# Substitutions in an antibody Fv against a NIL domain-containing protein

The target was a NIL domain-containing protein from Actinomycetota.

Target sequence, with residues cited without a prefix: MTTSQRLFVSFPEALVDRPMVYEIIKRFDVIPSIRRANVEEHSGWTILEISGEAQSIADSIAYLEELGCTVNQMEGDVLQG

Starting Fv, with heavy (H:) and light (L:) chains each numbered sequentially: VH: EVQLVESGGGVVQPGRSLRLSCAASGFTFSSAHMHWVRQAPGKGPEWVAVIYLIGGYTHSADSVKGRFTISRDNSFNTLYLQMNSLGPEDTAVYYCARDGPRTGGRTRGNALDFWGQGTLVTVSS VL: QSVLTQPPSVSGAPGQRVTISCTGSSSVDLNYVPVHWYQQLPGRAPKLLIFDNNKRPSGVPDRFSGSKSGTSASLAITGLQTEDEAYYYCQSLDYNKHHLVFGGGTKVTVL

Predicted starting complex, target first:
């Protein structure tokens, strides 16, 4: 069952140049959409909407957290496909 | 039974260096982000630094950047903090802390679910 | 300088309910980042009490609860007991620097 989540993702300097969006697509077969991004000198954050199977989204979040991101689910629509 | 035991604290003069150690047991050390947090007398905690599990990279507070280096030895389940150019403002109890809580052996974001008892560093002027 | 604001103290009689607020700032807008809470008994290390706004670790009594609404978070202690006398700290993330940040702490006094 396909669903969607809106996530606030904050990441430290070391991850600024890492292609994390590409990695979650390849690893977990999710469809992320970047809604906003802000990159500072020593950190960054992005608002992602990620669509896919519920478990694939959960695995994507866990992966981002293992890398060192802080991931918060924003108030948002759960979209069913 | 997660245990974190800090050591290496003591009294040092300003400008000197000190190396702290934290011995970890009761969990898979190599699968956890690890932090140092300090607490000056009568004050709240202040986050100092983190070392991440993937890539081994680190991140630290502005107040210690360039002076303090966090590192880890996964073979010996030990976290370190090298503290250079110490000043009176660095006087605190230093805690080793695990990023957690862990779920399924994975680290979850930025709560500190276990802390050691701390080791006191006093920088006397 | 704390970017998370807590009242310096609260007090209550045994059995009462007390609440502790934690208010964010522009770089720690609590709509975007989770809030965690710690209890620190005198002479002890902090202990995780609540994580991810409202979740209790194993071993924490259900009389402790957390909530978050807008840019403010709250820790509630119901059925206040003498052993609850401690300092309580909220913690979150400054997402402009990706630094963990703590509130200034709230002393809970049991009358």
């Amino acid at each position: 069952m396909t669903t969607s989540q809106r996530l606030f993702v904050s990441f430290p300097e070391a991850l600024v140049d890492r292609p994390m969006v590409y990695e979650i697509i390849k690893r977990f077969d999710v469809i992320p959409s970047i809604r906003r991004a802000n990159v500072e000198e020593h950190s960054g954050w992005t608002i992602l909407e990620i669509s896919g199977e519920a478990q694939s989204i959960a695995d994507s979040i866990a992966y981002l957290e293992e890398l060192g991101c802080t991931v918060n689910q924003m108030e948002g629509d759960v979209l069913q496909g | 039974e997660v245990q974190l035991v800090e050591s290496g604290g003591g009294v040092v003069q300003p400008g000197r260096s000190l190396r702290l150690s934290c011995a970890a047991s009761g969990f898979t050390f190599s699968s956890a982000h690890m932090h140092w947090v300090r607490q000056a007398p009568g004050k709240g905690p202040e986050w100092v630094a983190v070392i991440y599990l993937i890539g081994g990279y680190t991140h630290s507070a502005d107040s210690v950047k360039g002076r303090f280096t966090i590192s880890r030895d996964n073979s010996f389940n030990t976290l370190y903090l090298q503290m250079n150019s110490l000043g009176p403002e660095d006087t605190a109890v230093y805690y080793c802390a695990r990023d957690g809580p862990r779920t399924g052996g994975r680290t979850r974001g930025n709560a500190l679910d276990f802390w050691g008892q701390g080791t006191l560093v006093t920088v006397s002027s | 300088q704390s970017v998370l604001t807590q009242p310096p103290s609260v007090s209550g009689a045994p059995g009462q309910r007390v609440t502790i607020s934690c208010t964010g700032s522009s770089s720690v807008d609590l709509n975007y980042v989770p809030v965690h809470w710690y209890q620190q008994l005198p002479g002890r290390a902090p202990k995780l009490l609540i994580f991810d706004n409202n979740k209790r670790p194993s071993g924490v009594p259900d009389r402790f609860s957390g909530s978050k609404s807008g840019t403010s978070a709250s820790l509630a202690i119901t059925g206040l007991q003498t052993e609850d006398e401690a300092y309580y700290y909220c913690q979150s993330l400054d997402y402009n620097k990706h630094h963990l940040v703590f509130g200034g702490g709230t002393k809970v006094t049991v009358l």

All structures and binding effects described here were predicted by computation, and none was measured in the laboratory.

1. By the model's reckoning, the L:V28N mutant was about as good a binder as the starting design. Neither valine nor asparagine at this CDR-L1 position made lasting contact with the target, which probably explains the indifference to polarity. The starting design was retained.

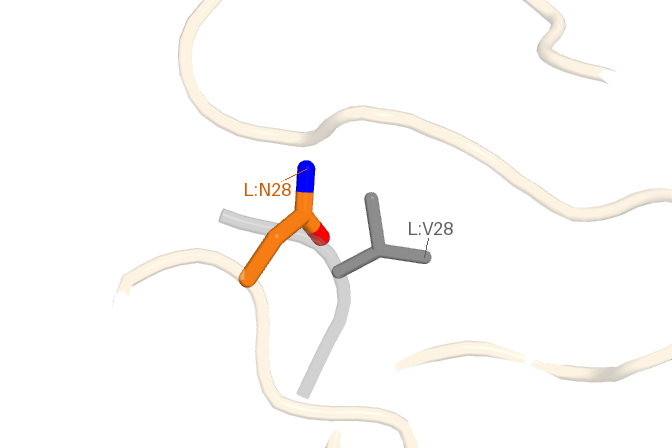
L:V28N, with no target residue near enough to draw; close-ups show the old side chain in gray, the new in orange and target residues in blue. Here and below, any dashes link polar atoms that lie close in one sampled model; the text goes by what most predictions agree on, which may be fewer bonds.

2. The mutant combining H:H33T and L:L93Q was a far weaker predicted binder than the starting design. In CDR-H1, H:H33 had hydrogen-bonded to the backbone of E65 and E66, while L:L93 in CDR-L3 had rested against T70. The mutant could not be placed reliably on the target, so its contacts were unknown, and it was discarded.

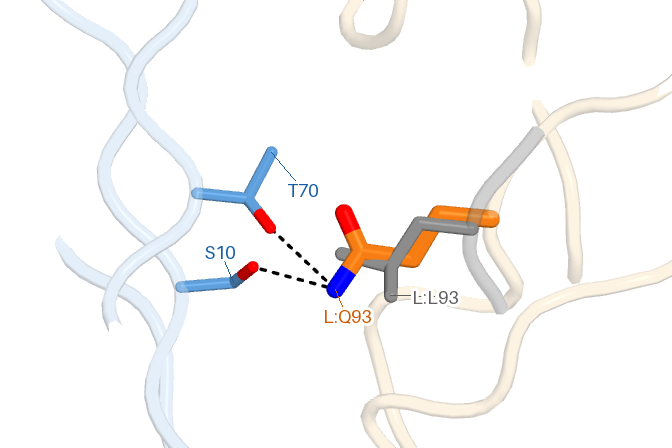
L:L93Q with target residues S10 and T70.

3. With L:V33R and L:L93R, predicted engagement of the target waned sharply relative to the starting design. The original side chains had lain against F8 and T70, respectively. Long, charged arginines may have been hard to accommodate in place of these compact hydrophobic residues, but no dependable binding geometry emerged to support that inference.

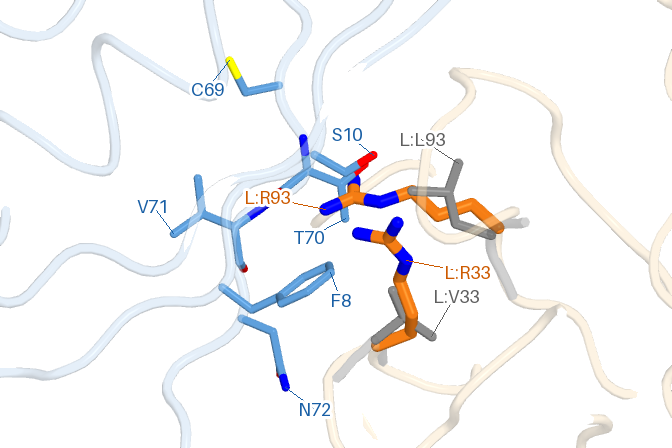
L:V33R and L:L93R, laid onto the earlier design's pose, near target residues including F8, T70 and N72.

4. The mutant carrying H:R106H, H:N110G and L:Y95V was reckoned by the model to bind more weakly than the starting design. In CDR-H3, glycine removed the hydrogen bond from H:N110 to T70, while neither residue at H:106 held a stable contact. Valine at L:95 kept the tyrosine's contact with F8 and also met W45. Either the lost bond or the lost aromatic ring could have contributed.

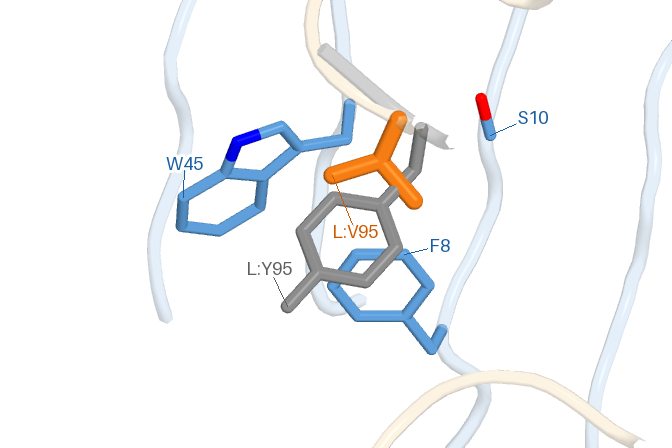
L:Y95V with target residues F8, S10 and W45.

5. The H:L53R and H:T107Y mutant was a weaker predicted binder than the starting design. Arginine formed a salt bridge from CDR-H2 to E66, which leucine had only grazed, and tyrosine at H:107 merely brushed E65, as threonine had. H:Y52 and L:H98 also gained interactions, so the contacts did not explain the decline.

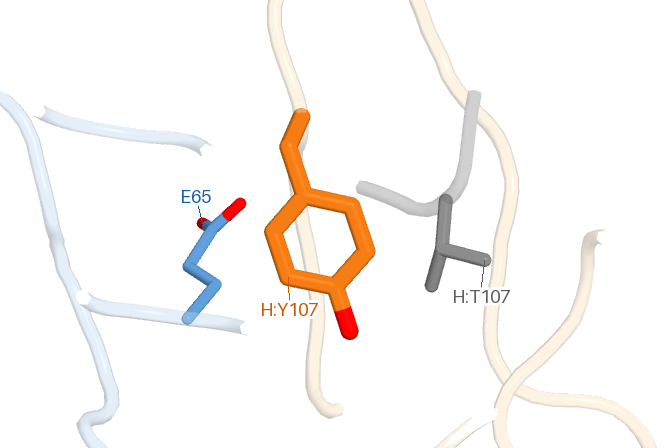
H:T107Y beside target residue E65, with the old binder laid onto the new pose.

6. With H:F29I, H:G55D and L:D29N, modelled engagement intensified relative to the starting design. The new CDR-H2 aspartate formed a salt bridge with R18, where glycine had offered no contact; neither H:29 nor L:29 engaged the target before or after. Elsewhere, H:R106 settled against E65, and L:H98 against C69 and T70. Charge pairing was a plausible cause, although it was not tested alone. All three substitutions were carried forward.

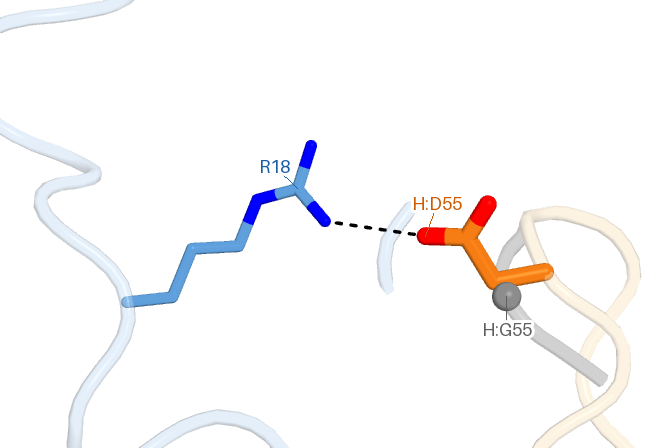
H:G55D with target residue R18.

7. By the model's estimate, the mutant with H:Y52S, H:Y57R and L:V33W bound far more weakly than the best design so far. H:Y52 had covered P12 and G68, H:Y57 had covered A14 and L15, and L:V33 had scarcely reached N72. Removing both CDR-H2 rings may have left this largely nonpolar patch without a partner, though the mutant's placement was too uncertain to tell.

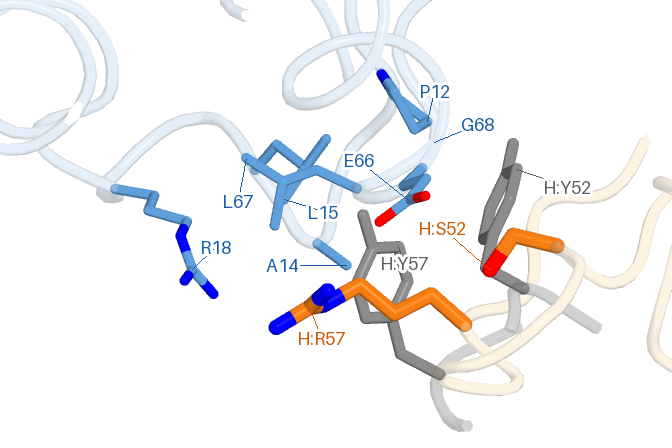
H:Y52S and H:Y57R with target residues including P12, A14, L15, R18 and G68.

8. The single mutant L:Y95V was a weaker predicted binder than the best design so far. Tyrosine had contacted F8 and W45, whereas valine contacted F8 and S10, and H:I54 newly reached Y63. A small branched side chain presumably matched the aromatic surface around F8 less well than a ring did, which may also have mattered in mutant 4.

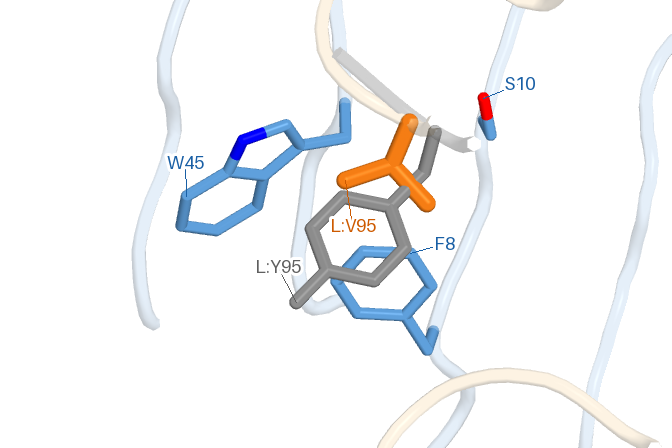
L:Y95V with target residues F8, S10 and W45.

9. Predicted engagement by the mutant with H:D55Q, H:N110K and L:N96V fell below that of the best design so far. Neutral glutamine lost the salt bridge to R18, and lysine exchanged the hydrogen bond with T70 for one with the G68 backbone. The backbone bond from L:96 to S43 survived. Salt bridges from H:R102 to E66 and H:R106 to E65 also disappeared, suggesting a broad loss of charge pairing that could not be assigned to one substitution.

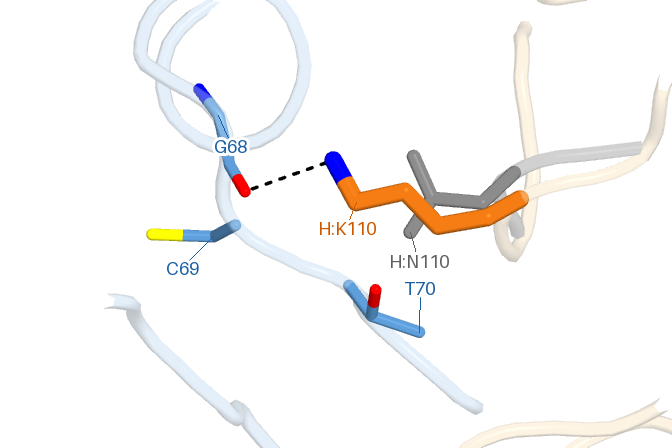
H:N110K with target residues G68, C69 and T70.

10. As modelled, the H:R102K and H:G105N mutant bound about as well as the best design so far. Lysine only skimmed E65 and E66, where arginine had made a salt bridge to E66, and asparagine lost glycine's marginal contact with A62. This CDR-H3 salt bridge therefore appeared dispensable. Neither substitution was kept.

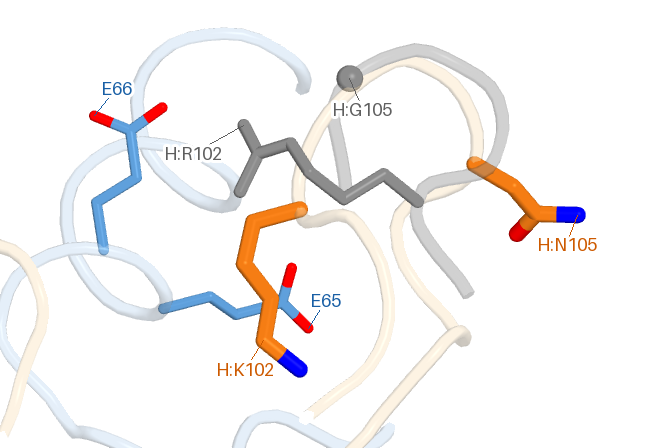
H:R102K and H:G105N near target residues E65 and E66, with the old binder laid onto the new pose.

11. The H:I54L mutant was a stronger predicted binder than the best design so far. Leucine kept the packing against E66 and L67, reached Y63, and formed a hydrogen bond between its backbone and that of E66. H:Y52 gained contact with L67 and H:Y57 with R18, although the H:R102 salt bridge was lost. Moving the side-chain branch away from the backbone probably let CDR-H2 fit this helix more closely. The substitution was carried forward.

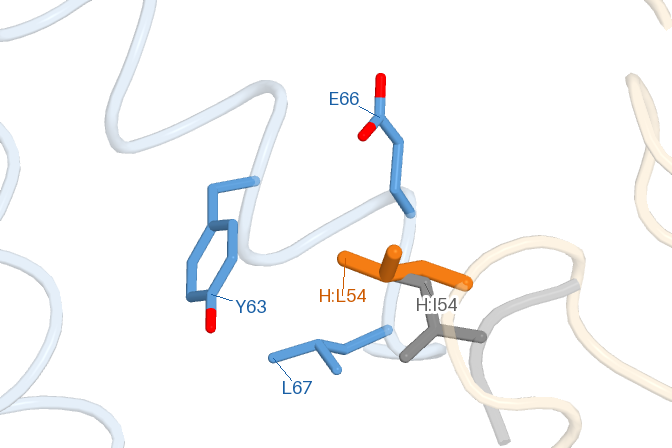
H:I54L with target residues Y63, E66 and L67.

12. With H:Y57L, computed engagement waned relative to the best design so far. Tyrosine had spanned A14, L15, R18 and L67 and hydrogen-bonded to R18, but leucine retained only A14 and L15. Hydrophobicity alone seemed insufficient at a position that made use of tyrosine's reach and polar tip.

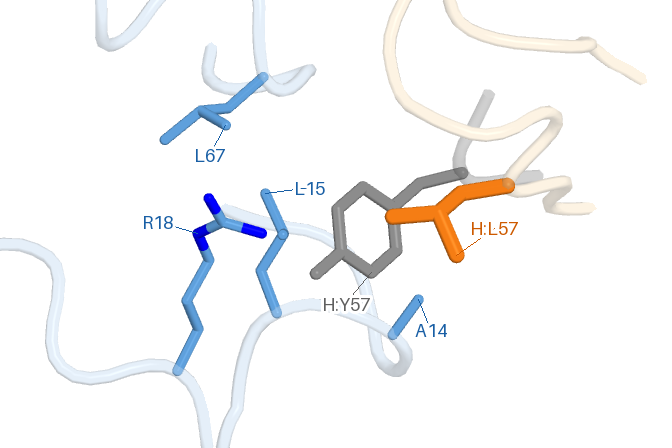
H:Y57L with target residues A14, L15, R18 and L67.

13. By the model's reckoning, the H:H33R mutant was a far weaker binder than the best design so far. Histidine had bonded to the E65 backbone and lain against E66; arginine bonded to the C69 backbone instead. Despite some gains elsewhere, H:Y52 no longer packed against L67, nor H:Y57 against R18. Fit at the end of the helix apparently mattered more than a positive charge near its glutamates.

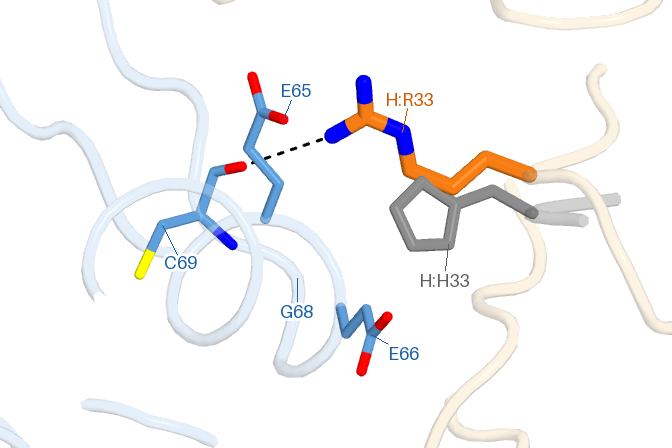
H:H33R with target residues E65, E66, G68 and C69.

14. The mutant pairing L:Y32F with L:P34K was a stronger predicted binder than the best design so far. In CDR-L1, phenylalanine preserved the packing with F8 and M74 and the backbone hydrogen bond to N72, so these contacts did not require the hydroxyl. Lysine lay against N72, which proline had only grazed in the preceding design. That closer contact may have helped, but the two effects were not separated. Both substitutions were carried forward.

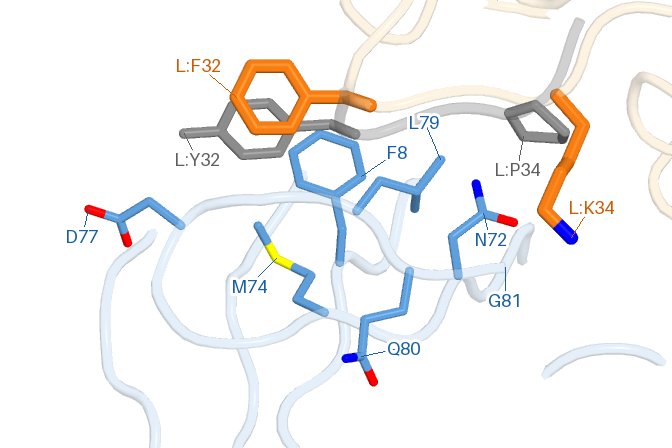
L:Y32F and L:P34K with target residues including F8, N72, M74 and D77.

15. With H:Y57R and H:R106M, predicted engagement dropped far below that of the best design so far. Of the tyrosine's contacts, arginine kept only A14, and it brought a positive charge close to R18. Methionine gave up the contact of H:R106 with I61 and its salt bridge to E65. Repulsion and lost attraction may both have contributed.

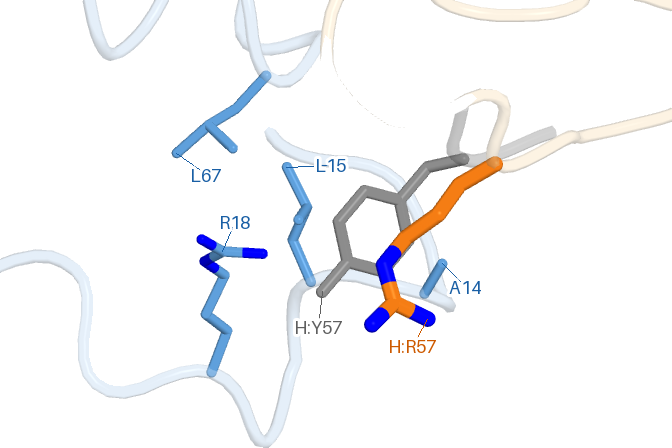
H:Y57R with target residues A14, L15, R18 and L67.

16. In the model, the L:L93P mutant bound far more weakly than the best design so far. Leucine had packed against T70, which proline hardly reached. Because proline also restricts the backbone and lacks an amide hydrogen, the penalty may have reflected strain in CDR-L3 as well as lost packing.

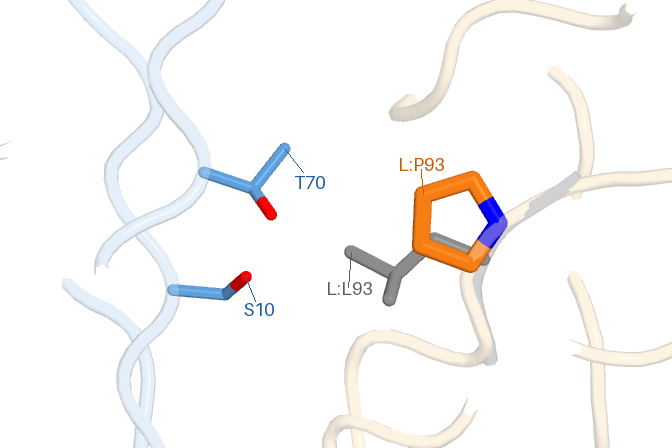
L:L93P with target residues S10 and T70.

17. The mutant carrying H:D55G, L:Y95F and L:L100R was a far weaker predicted binder than the best design so far. Glycine abolished the salt bridge to R18, and H:Y57 lost contact with L67. Phenylalanine kept the interactions with F8 and S10 and added W45, while arginine at L:100 brushed T70, where leucine had made no stable contact. The lost bridge and the added charge seemed likelier causes than the conserved ring, though none was isolated.

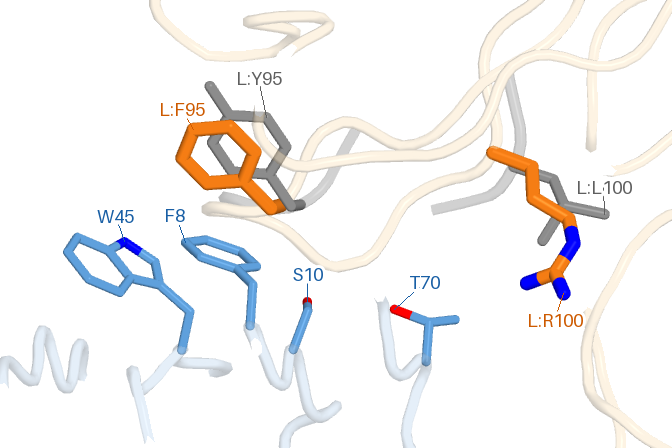
L:Y95F and L:L100R with target residues F8, S10, W45 and T70.

The best design overall was mutant 14, which carried H:F29I, H:I54L, H:G55D, L:D29N, L:Y32F and L:P34K. It was predicted to bind far more strongly than the starting design, and its interface was modelled with confidence.

Final sequence: VH: EVQLVESGGGVVQPGRSLRLSCAASGFTISSAHMHWVRQAPGKGPEWVAVIYLLDGYTHSADSVKGRFTISRDNSFNTLYLQMNSLGPEDTAVYYCARDGPRTGGRTRGNALDFWGQGTLVTVSS VL: QSVLTQPPSVSGAPGQRVTISCTGSSSVNLNFVKVHWYQQLPGRAPKLLIFDNNKRPSGVPDRFSGSKSGTSASLAITGLQTEDEAYYYCQSLDYNKHHLVFGGGTKVTVL

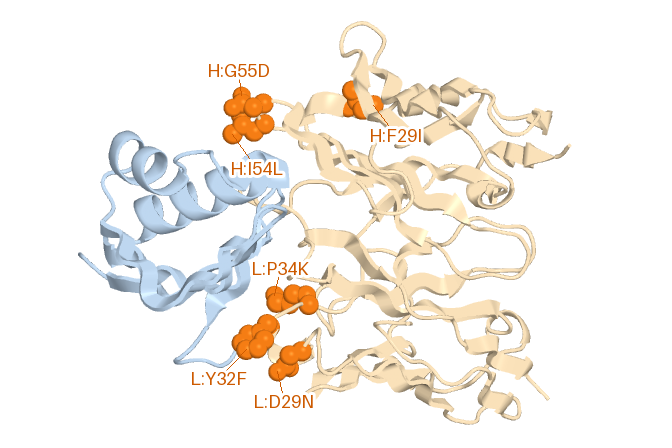
The final complex, with the target in pale blue, the binder in pale orange and side chains that differ from the start as orange spheres.

On the heavy chain, the predictions favored a close fit to the target's helices: histidine at H:33 for the E65 backbone, leucine at H:54 against Y63, E66 and L67, and tyrosine at H:57 across A14, L15, R18 and L67. Single substitutions supported each choice. Evidence from combined substitutions, and therefore less certain, pointed to tyrosine at H:52 over P12, an acidic H:55 facing R18, a basic H:106 facing E65, and asparagine at H:110 bonding to T70.

On the light chain, they favored leucine at L:93 against T70 and an aromatic ring at L:95 against F8, together with the pairing of L:F32 and L:K34 around F8, M74 and N72. L:H98 linked the S10 and T70 strands but was never varied. The predictions argued against replacing the rings at H:57 or L:95 with aliphatic side chains, putting proline at L:93, and probably placing a positive charge beside R18. Every mutant that introduced an arginine fared worse, even one that gained a salt bridge, suggesting that complementary charge suited this target only where the side chain also fitted.